# Minibinder variants against a putative bacterial acetyltransferase

The target is a putative acetyltransferase from bacteria.

Target sequence: MKIVAFDPRRHHRAGFACGHDGLDEYLRRYASQSLRNHLARVYVAEDGDARVLGYYTLSAASLGHDEFPEPMARRLPKYPVPAVLIGRMASDRQARESGLRIGSRLLIHALKQAIRAADTIGVQCVIVDSKPEAVAFYRRFGFIPLTEDGLKLYLPIATVKTLDHQHETVEPA

Starting binder sequence: MKKMTFEEFLEAAREEAGDKLYEKLKNNKKFKKMSDEQLKELYENFKDKKKEFDEEEEDEEILLIIFSITFNKFLKKN

The two are predicted to dock like this:
Amino acid sequence: MKIVAFDPRRHHRAGFACGHDGLDEYLRRYASQSLRNHLARVYVAEDGDARVLGYYTLSAASLGHDEFPEPMARRLPKYPVPAVLIGRMASDRQARESGLRIGSRLLIHALKQAIRAADTIGVQCVIVDSKPEAVAFYRRFGFIPLTEDGLKLYLPIATVKTLDHQHETVEPA
Amino acid sequence: MKKMTFEEFLEAAREEAGDKLYEKLKNNKKFKKMSDEQLKELYENFKDKKKEFDEEEEDEEILLIIFSITFNKFLKKN
């Protein structure tokens, strides 16, 4: 299993069924358009036959200062905070039942892409809009609830780069 | 409960996650100041998190992310 950029000419998506029709339809019908229109980057977990086992989308986003919990808000400026959104994440039901841990692999790959983006432009955090059944999954990877319903979650870039921020050496001026 | 010296911690991390993690740990004074008991607990938490993700994972950038998440959680708990 590998995670690569979605290629609509190569990847087989017809059999993909994650249990949510909107996520299935997005992959089949709208992912190519999102790429062409620069609305999102799309990454897929594929098997040896280029069949899609799972996917996620990645796009630019921002959060208002008022969307952060009080402890975190005190340390942030009062203007929009730049972020990266994992807009969609889905895995094939049969692949999940086989124990492939596709969701975890997709999430870590997305965090790796967000770190790369943070090296080029301002990115303070990664955000995700979660289904209720997936909240515990994101919490295991350090995501923090932003909203009262707990369905919008946030992960600071500093958390995934903890080793870089823990150095005692003085940063360059 | 078992202990790890800083040197044992570095070599265990190198063996488990490769040279990138080793070099970042070696150059970070916070780990040198941790007790042998804390280093052992952190290492075991990292191994457990890696196993939860993928025991056979070899991508050093991914392993750095897993370690960073583990360490941040360790700091908040302690």
């Amino acid at each position: 299993m590998k995670i690569v950029a979605f290629d609509p000419r190569r990847h087989h998506r017809a059999g993909f069924a994650c249990g949510h029709d909107g996520l299935d339809e997005y992959l089949r019908r709208y992912a190519s358009q999102s790429l062409r229109n620069h609305l999102a980057r799309v990454y897929v977990a594929e098997d040896g036959d280029a069949r899609v086992l799972g996917y996620y989308t990645l796009s630019a986003a921002s959060l208002g200062h008022d969307e952060f919990p009080e402890p975190m808000a005190r340390r942030l400026p009062k203007y929009p905070v730049p972020a990266v959104l994992i807009g969609r994440m889905a895995s094939d039901r049969q692949a999940r039942e086989s124990g492939l841990r596709i969701g975890s692999r997709l999430l870590i790959h997305a965090l790796k892409q967000a770190i790369r983006a943070a090296d080029t432009i301002g990115v303070q955090c990664v955000i995700v809009d979660s289904k209720p059944e997936a909240v515990a999954f994101y919490r295991r990877f350090g995501f923090i609830p932003l909203t009262e319903d707990g369905l919008k979650l946030y992960l600071p870039i500093a958390t995934v780069k903890t080793l870089d921020h823990q150095h005692e050496t003085v940063e360059p001026a | 409960m078992k202990k790890m010296t800083f040197e044992e911690f570095l070599e265990a991390a190198r063996e488990e996650a490769g040279d990138k993690l080793y070099e970042k740990l070696k150059n970070n004074k916070k780990f040198k100041k941790m007790s042998d008991e804390q280093l052992k607990e952190l290492y075991e938490n990292f191994k457990d998190k890696k196993k939860e993700f993928d025991e056979e994972e070899e991508d050093e950038e991914i392993l750095l992310i897993i370690f960073s998440i583990t360490f941040n959680k360790f700091l908040k708990k302690n």

All structures, and the binding changes judged from each variant's interface, are computed predictions rather than measurements.

## S68N

The S68N candidate ranks better than the starting design and becomes the reference, the best design so far. In binder helix 5, Ser68 hydrogen-bonds to the backbone of target Val160. Asn68 keeps that bond and adds others to the backbone of target Thr162 and Leu163, probably because its amide reaches farther and can both donate and accept.

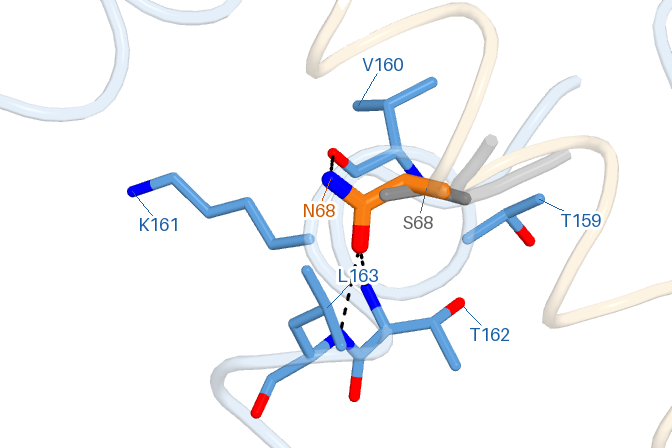
S68N beside target Thr159 to Leu163, with the old side chain in gray, the new one in orange and target residues in blue. Here and below, any dashes link polar atoms that lie close in one sampled model; the text goes by what most predictions agree on, which may be fewer bonds.

## I69S and N72Y

Together, I69S and N72Y are strongly disfavored by the calculation. In the reference, binder Ile69 lies against target Phe141 and Val160, while binder Asn72 meets target Thr159 and hydrogen-bonds to Thr162. The candidate cannot be placed reliably on the target, and the effects of the two edits cannot be separated.

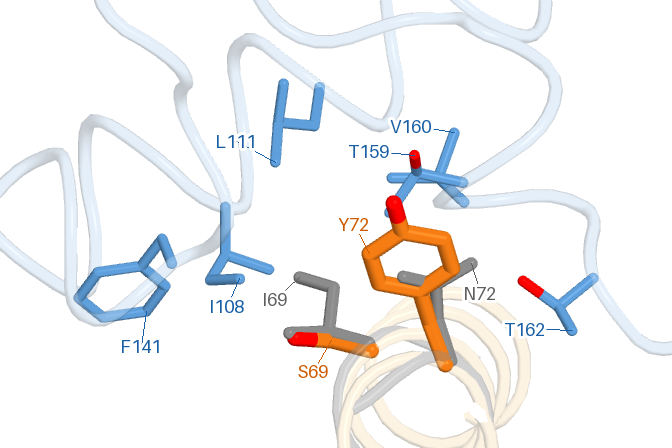
I69S and N72Y laid onto the earlier design's pose, near target Phe141, Thr159, Val160 and Thr162.

## F53I

The calculation favors F53I, and the edit is carried forward. Phe53, in binder helix 4, rests on target Ser104, Arg105 and Ile108. Ile53 trades the Arg105 contact for one with target Phe141, suggesting that a compact, branched side chain fits better between these target helices.

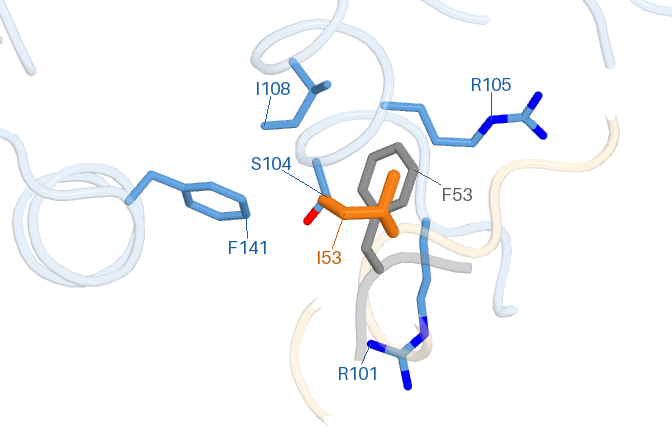
F53I among target Ser104, Arg105, Ile108 and Phe141.

## I69L

On its own, I69L ranks far worse than the reference. Binder Ile69 touches target Phe141 and Val160, whereas the leucine candidate has no dependable pose. Both side chains are hydrophobic and equal in size, so shape may matter in this sequence context.

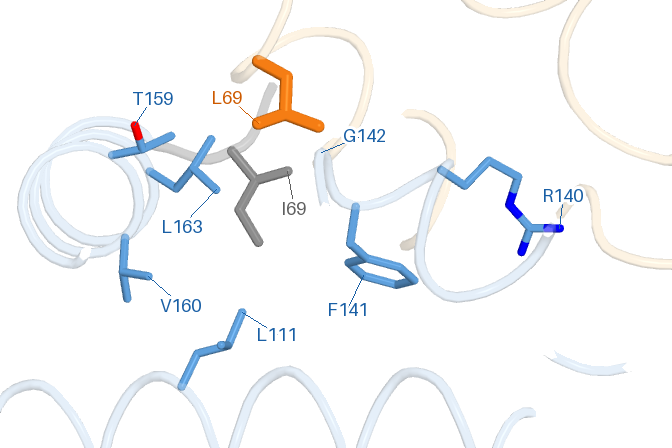
I69L with target Leu111, Phe141 and Val160.

## F67I

The F67I candidate is heavily disfavored. Phe67, in binder helix 5, packs against target Leu163, which the shorter Ile67 hardly reaches. Binder Glu52 gains contacts with target Arg101 and Ser104, but binder Lys24 loses its salt bridge to target Asp164, and binder Asn68 and Asn72 each lose a contact with target Thr162. The ring may help seat this whole stretch of the target.

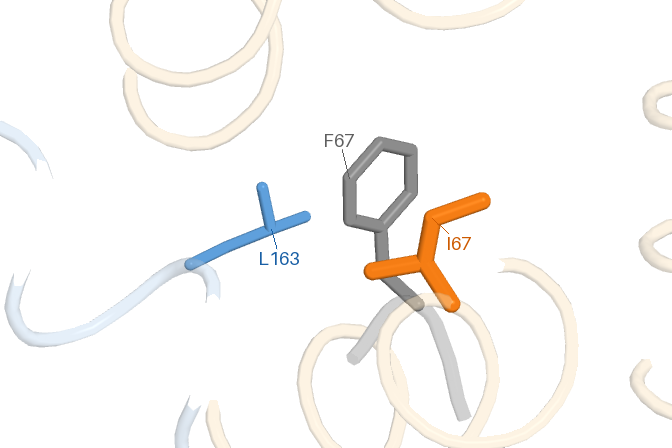
F67I next to target Leu163.

## I69Y

With I69Y, the design ranks far worse. Binder Ile69 sits against target Phe141 and Val160, but no trustworthy arrangement emerges for Tyr69. A bulky ring with a polar tip may be hard to accommodate on this nonpolar patch.

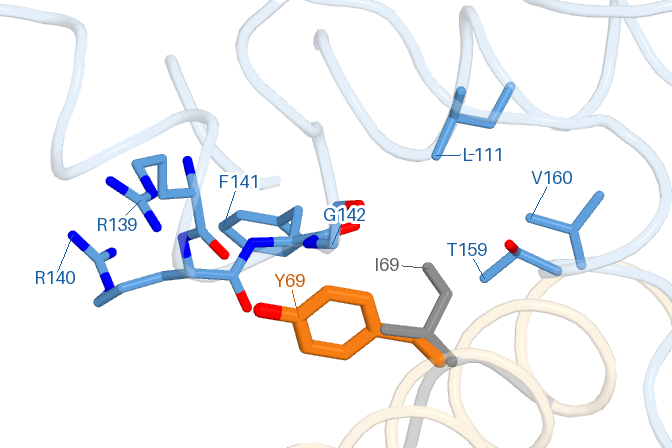
I69Y superimposed on the earlier design's pose, near target Arg140, Phe141 and Val160.

## N72H

N72H is favored by the calculation and joins the reference. Binder Asn72, in helix 5, contacts target Thr159 and Thr162 and hydrogen-bonds to the latter. His72 retains only the Thr159 contact here, so the contacts do not explain the gain.

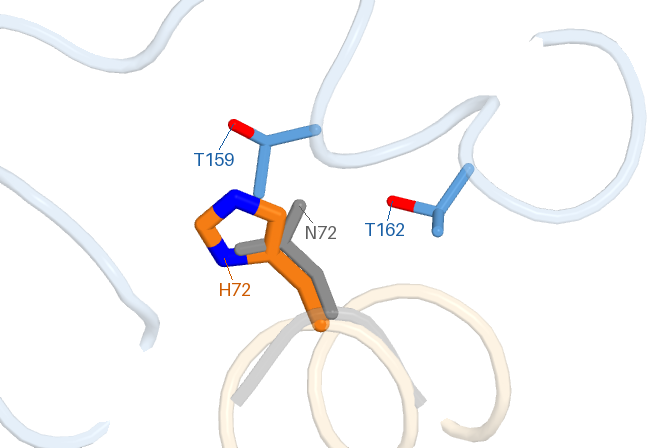
N72H beside target Thr159 and Thr162.

## F71N

The F71N candidate ranks worse. Phe71, in binder helix 5, spans target Thr162, Leu163 and Gln166, while Asn71 makes no consistent contact. Binder Asn68 also loses its bond to the backbone of target Thr162. A small amide seems unable to replace the ring's broad packing surface.

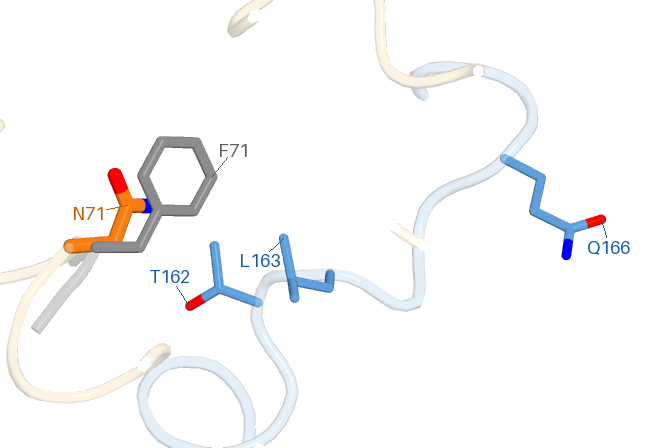
F71N with target Thr162, Leu163 and Gln166.

## F31I

F31I leaves the ranking essentially unchanged and is not kept. Phe31, in binder helix 3, leans on target Leu163, which Ile31 only grazes. Binder Leu25 and Asn28 pick up contacts with that leucine, which may compensate.

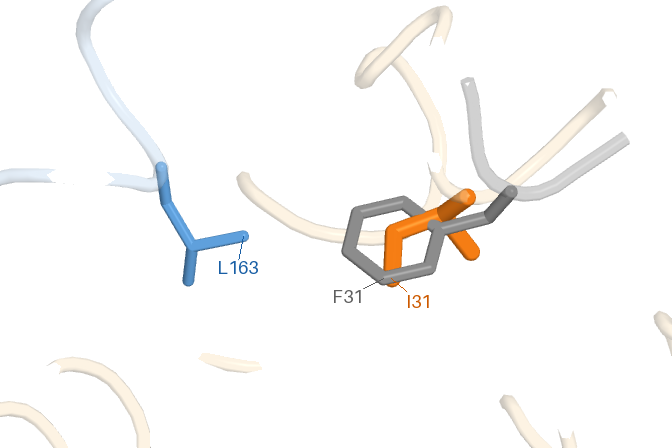
F31I near target Leu163.

## H72Y

The calculation disfavors H72Y. Binder His72 touches target Thr159, and Tyr72 extends to Thr162 as well, while binder Lys73 gains a hydrogen bond to the backbone of target Arg140. These added contacts leave the poorer ranking unexplained.

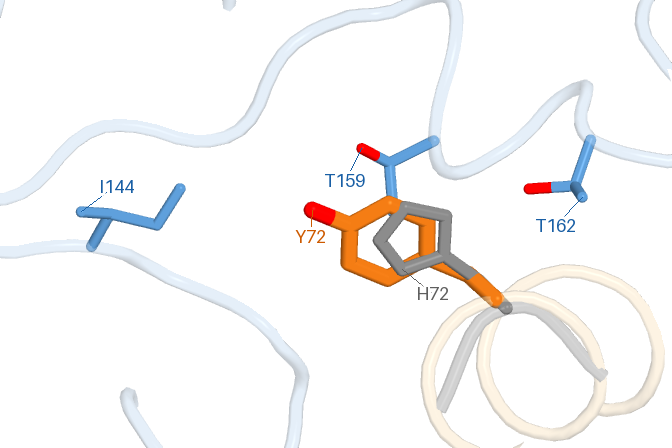
H72Y with target Ile144, Thr159 and Thr162.

## I62Y

I62Y ranks worse than the reference. Ile62, in binder helix 5, contacts target Ile108 and Lys112, and Tyr62 adds target His109. Binder Glu57 also forms a salt bridge with target Arg105, and binder Ile65 reaches target Ile108. The site may prefer a compact aliphatic group, although the contacts show no clear penalty.

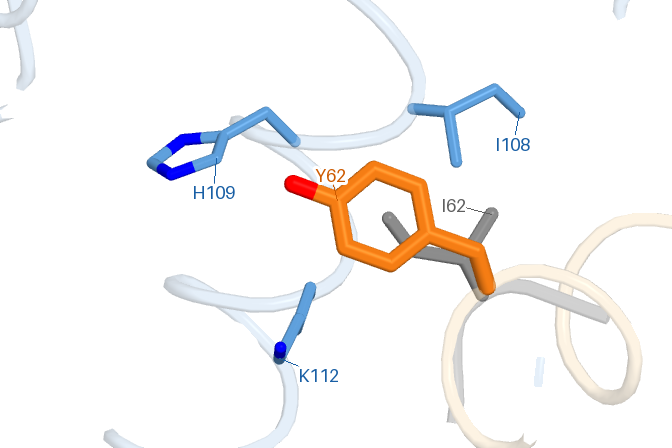
I62Y against target Ile108, His109 and Lys112.

## K30S

The K30S candidate ranks about level with the reference, which stays in place. At this position in binder helix 3, both lysine and serine merely brush target Gln166, consistent with a peripheral role. Binder Leu25 and Asn28 gain contacts with target Leu163 without evident benefit.

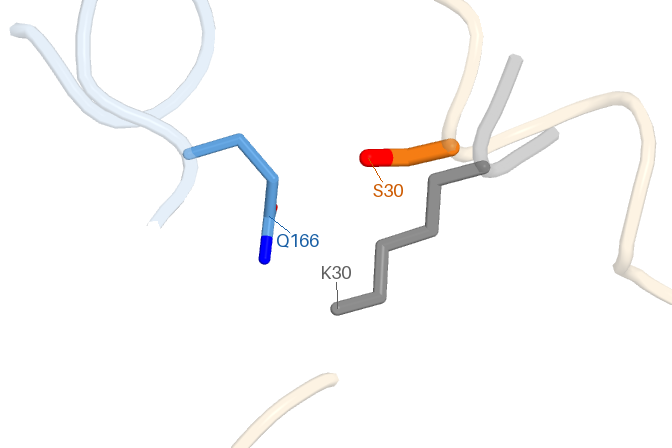
K30S near target Gln166.

## F67D

F67D is disfavored by a wide margin. Binder Phe67 covers target Leu163, whereas the aspartate candidate finds no reliable placement. A short, charged side chain is probably a poor partner for leucine, and the result agrees with F67I in pointing to a need for a large nonpolar surface.

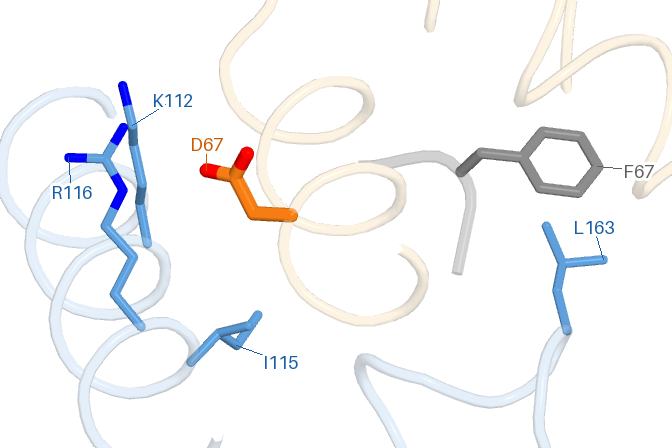
F67D laid onto the earlier design's pose, with target Lys112, Ile115, Arg116 and Leu163.

## N68M

The N68M candidate ranks far worse. Binder Met68 still touches target Val160, Lys161 and Leu163, but cannot make the hydrogen bonds that Asn68 forms with the target backbone. Binder Lys49 also loses its bond to the backbone of target Arg140, while binder Ile65 and Ile66 gain contact with target Ile108. Packing alone appears insufficient at position 68.

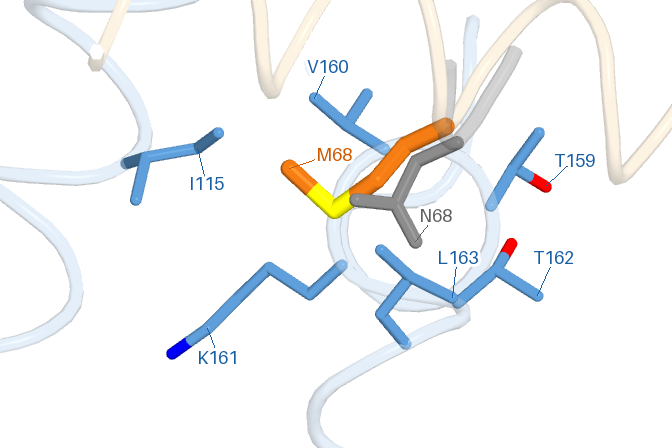
N68M beside target Ile115 and Thr159 to Leu163.

## I53F

Restoring the starting residue with I53F is disfavored. Binder Phe53 keeps the isoleucine's contacts with target Ser104, Arg105 and Ile108, and its backbone bonds to target Arg101, but it loses target Phe141. Packing is also lost between binder Asp54 and target Arg105, and between binder Ile62 and target Lys112. The reversal supports the inference that isoleucine fits this site better.

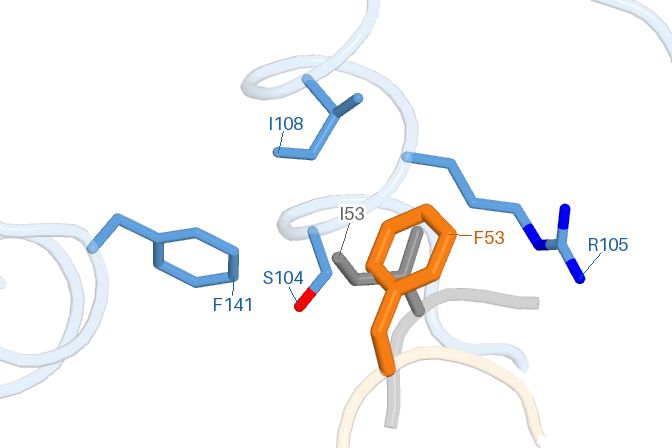
I53F among target Ser104, Arg105, Ile108 and Phe141.

## K49F and I69L

Combined, K49F and I69L rank better, and both enter the reference. Lys49, in binder helix 4, bonds to the backbone of target Arg140 but brings a positive charge close to that arginine. Phe49 instead packs against target Phe141. Binder Leu69 keeps the isoleucine's contact with target Val160 and gives up Phe141. Elsewhere, binder Leu25 and Ile65 reach target Leu163 and Val160 respectively, and binder Glu61 loses its salt bridge to target Lys112.

I69L alone ranks far worse on an earlier reference, so its effect appears to depend on context. Phe49 may relieve charge repulsion and take over the packing on target Phe141, but no candidate isolates K49F.

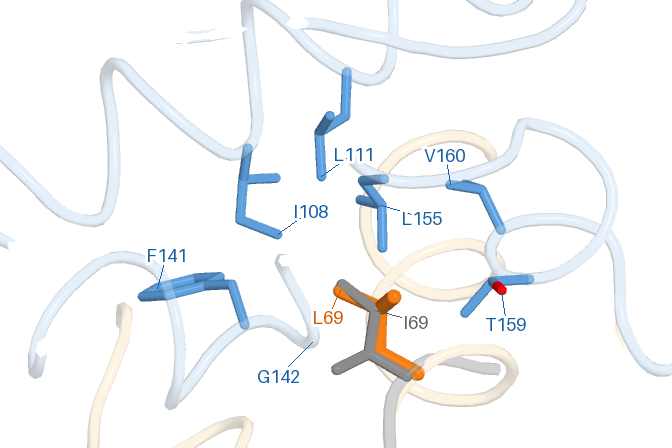
I69L with target Leu111, Phe141, Leu155 and Val160.

## D59Y and E61D

The calculation strongly disfavors the pair D59Y and E61D. Asp59, in a binder loop, forms a salt bridge with target Lys112, while Tyr59 has no lasting partner. In binder helix 5, Glu61 pairs with target Arg116, but the shorter Asp61 pairs with target Lys112 instead. More distant contacts shift too, with binder Leu25 and Phe31 leaving target Leu163. Reduced charge pairing is a plausible cause, though neither edit is tested alone.

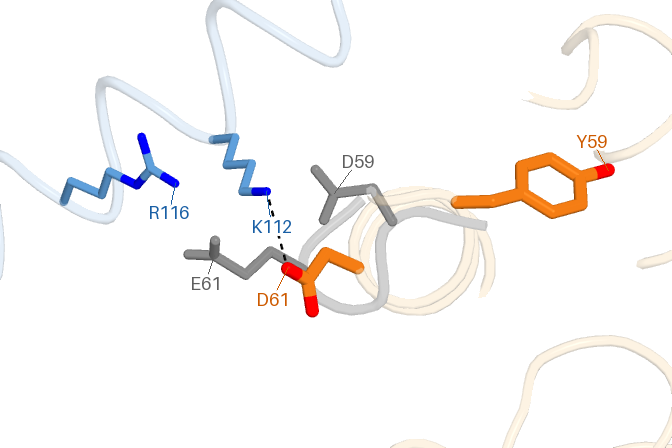
D59Y and E61D facing target Lys112 and Arg116.

## The final design

The best design overall carries K49F, F53I, S68N, I69L and N72H. It ranks far better than the start, and its interface is predicted with confidence.

Final binder sequence: MKKMTFEEFLEAAREEAGDKLYEKLKNNKKFKKMSDEQLKELYENFKDFKKEIDEEEEDEEILLIIFNLTFHKFLKKN

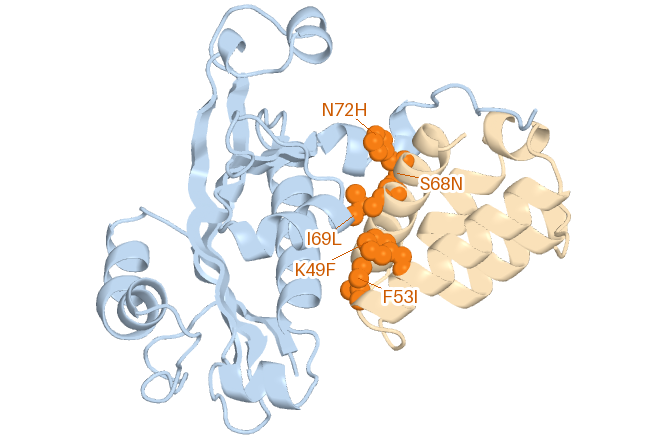
The whole final complex, with the target in pale blue, the binder in pale orange and side chains that differ from the start as orange spheres.

## What this target wants from a binder

The predictions favor an interface built around binder helix 5. Position 68 is best served by an amide that bonds to the backbone of target Val160, Thr162 and Leu163, with aromatic rings at binder positions 67 and 71 covering that leucine. At binder position 72, histidine ranks above asparagine and tyrosine.

Along the target helix bearing Ile108, the predictions prefer isoleucine to the aromatic residues tried at binder positions 53 and 62. Near target Phe141 and Val160, they favor binder Phe49 and Leu69 as a pair. Acidic side chains at binder positions 59 and 61 complement target Lys112 and Arg116, while binder positions 30 and 31 tolerate the edits tried.

The calculation argues against removing the rings at binder positions 67 and 71, giving up hydrogen bonding at 68, or disrupting the acidic pair. With lysine at binder position 49, every candidate that replaces Ile69 ranks far worse. Extra contacts alone do not ensure stronger predicted binding, as the tyrosines at binder positions 62 and 72 show.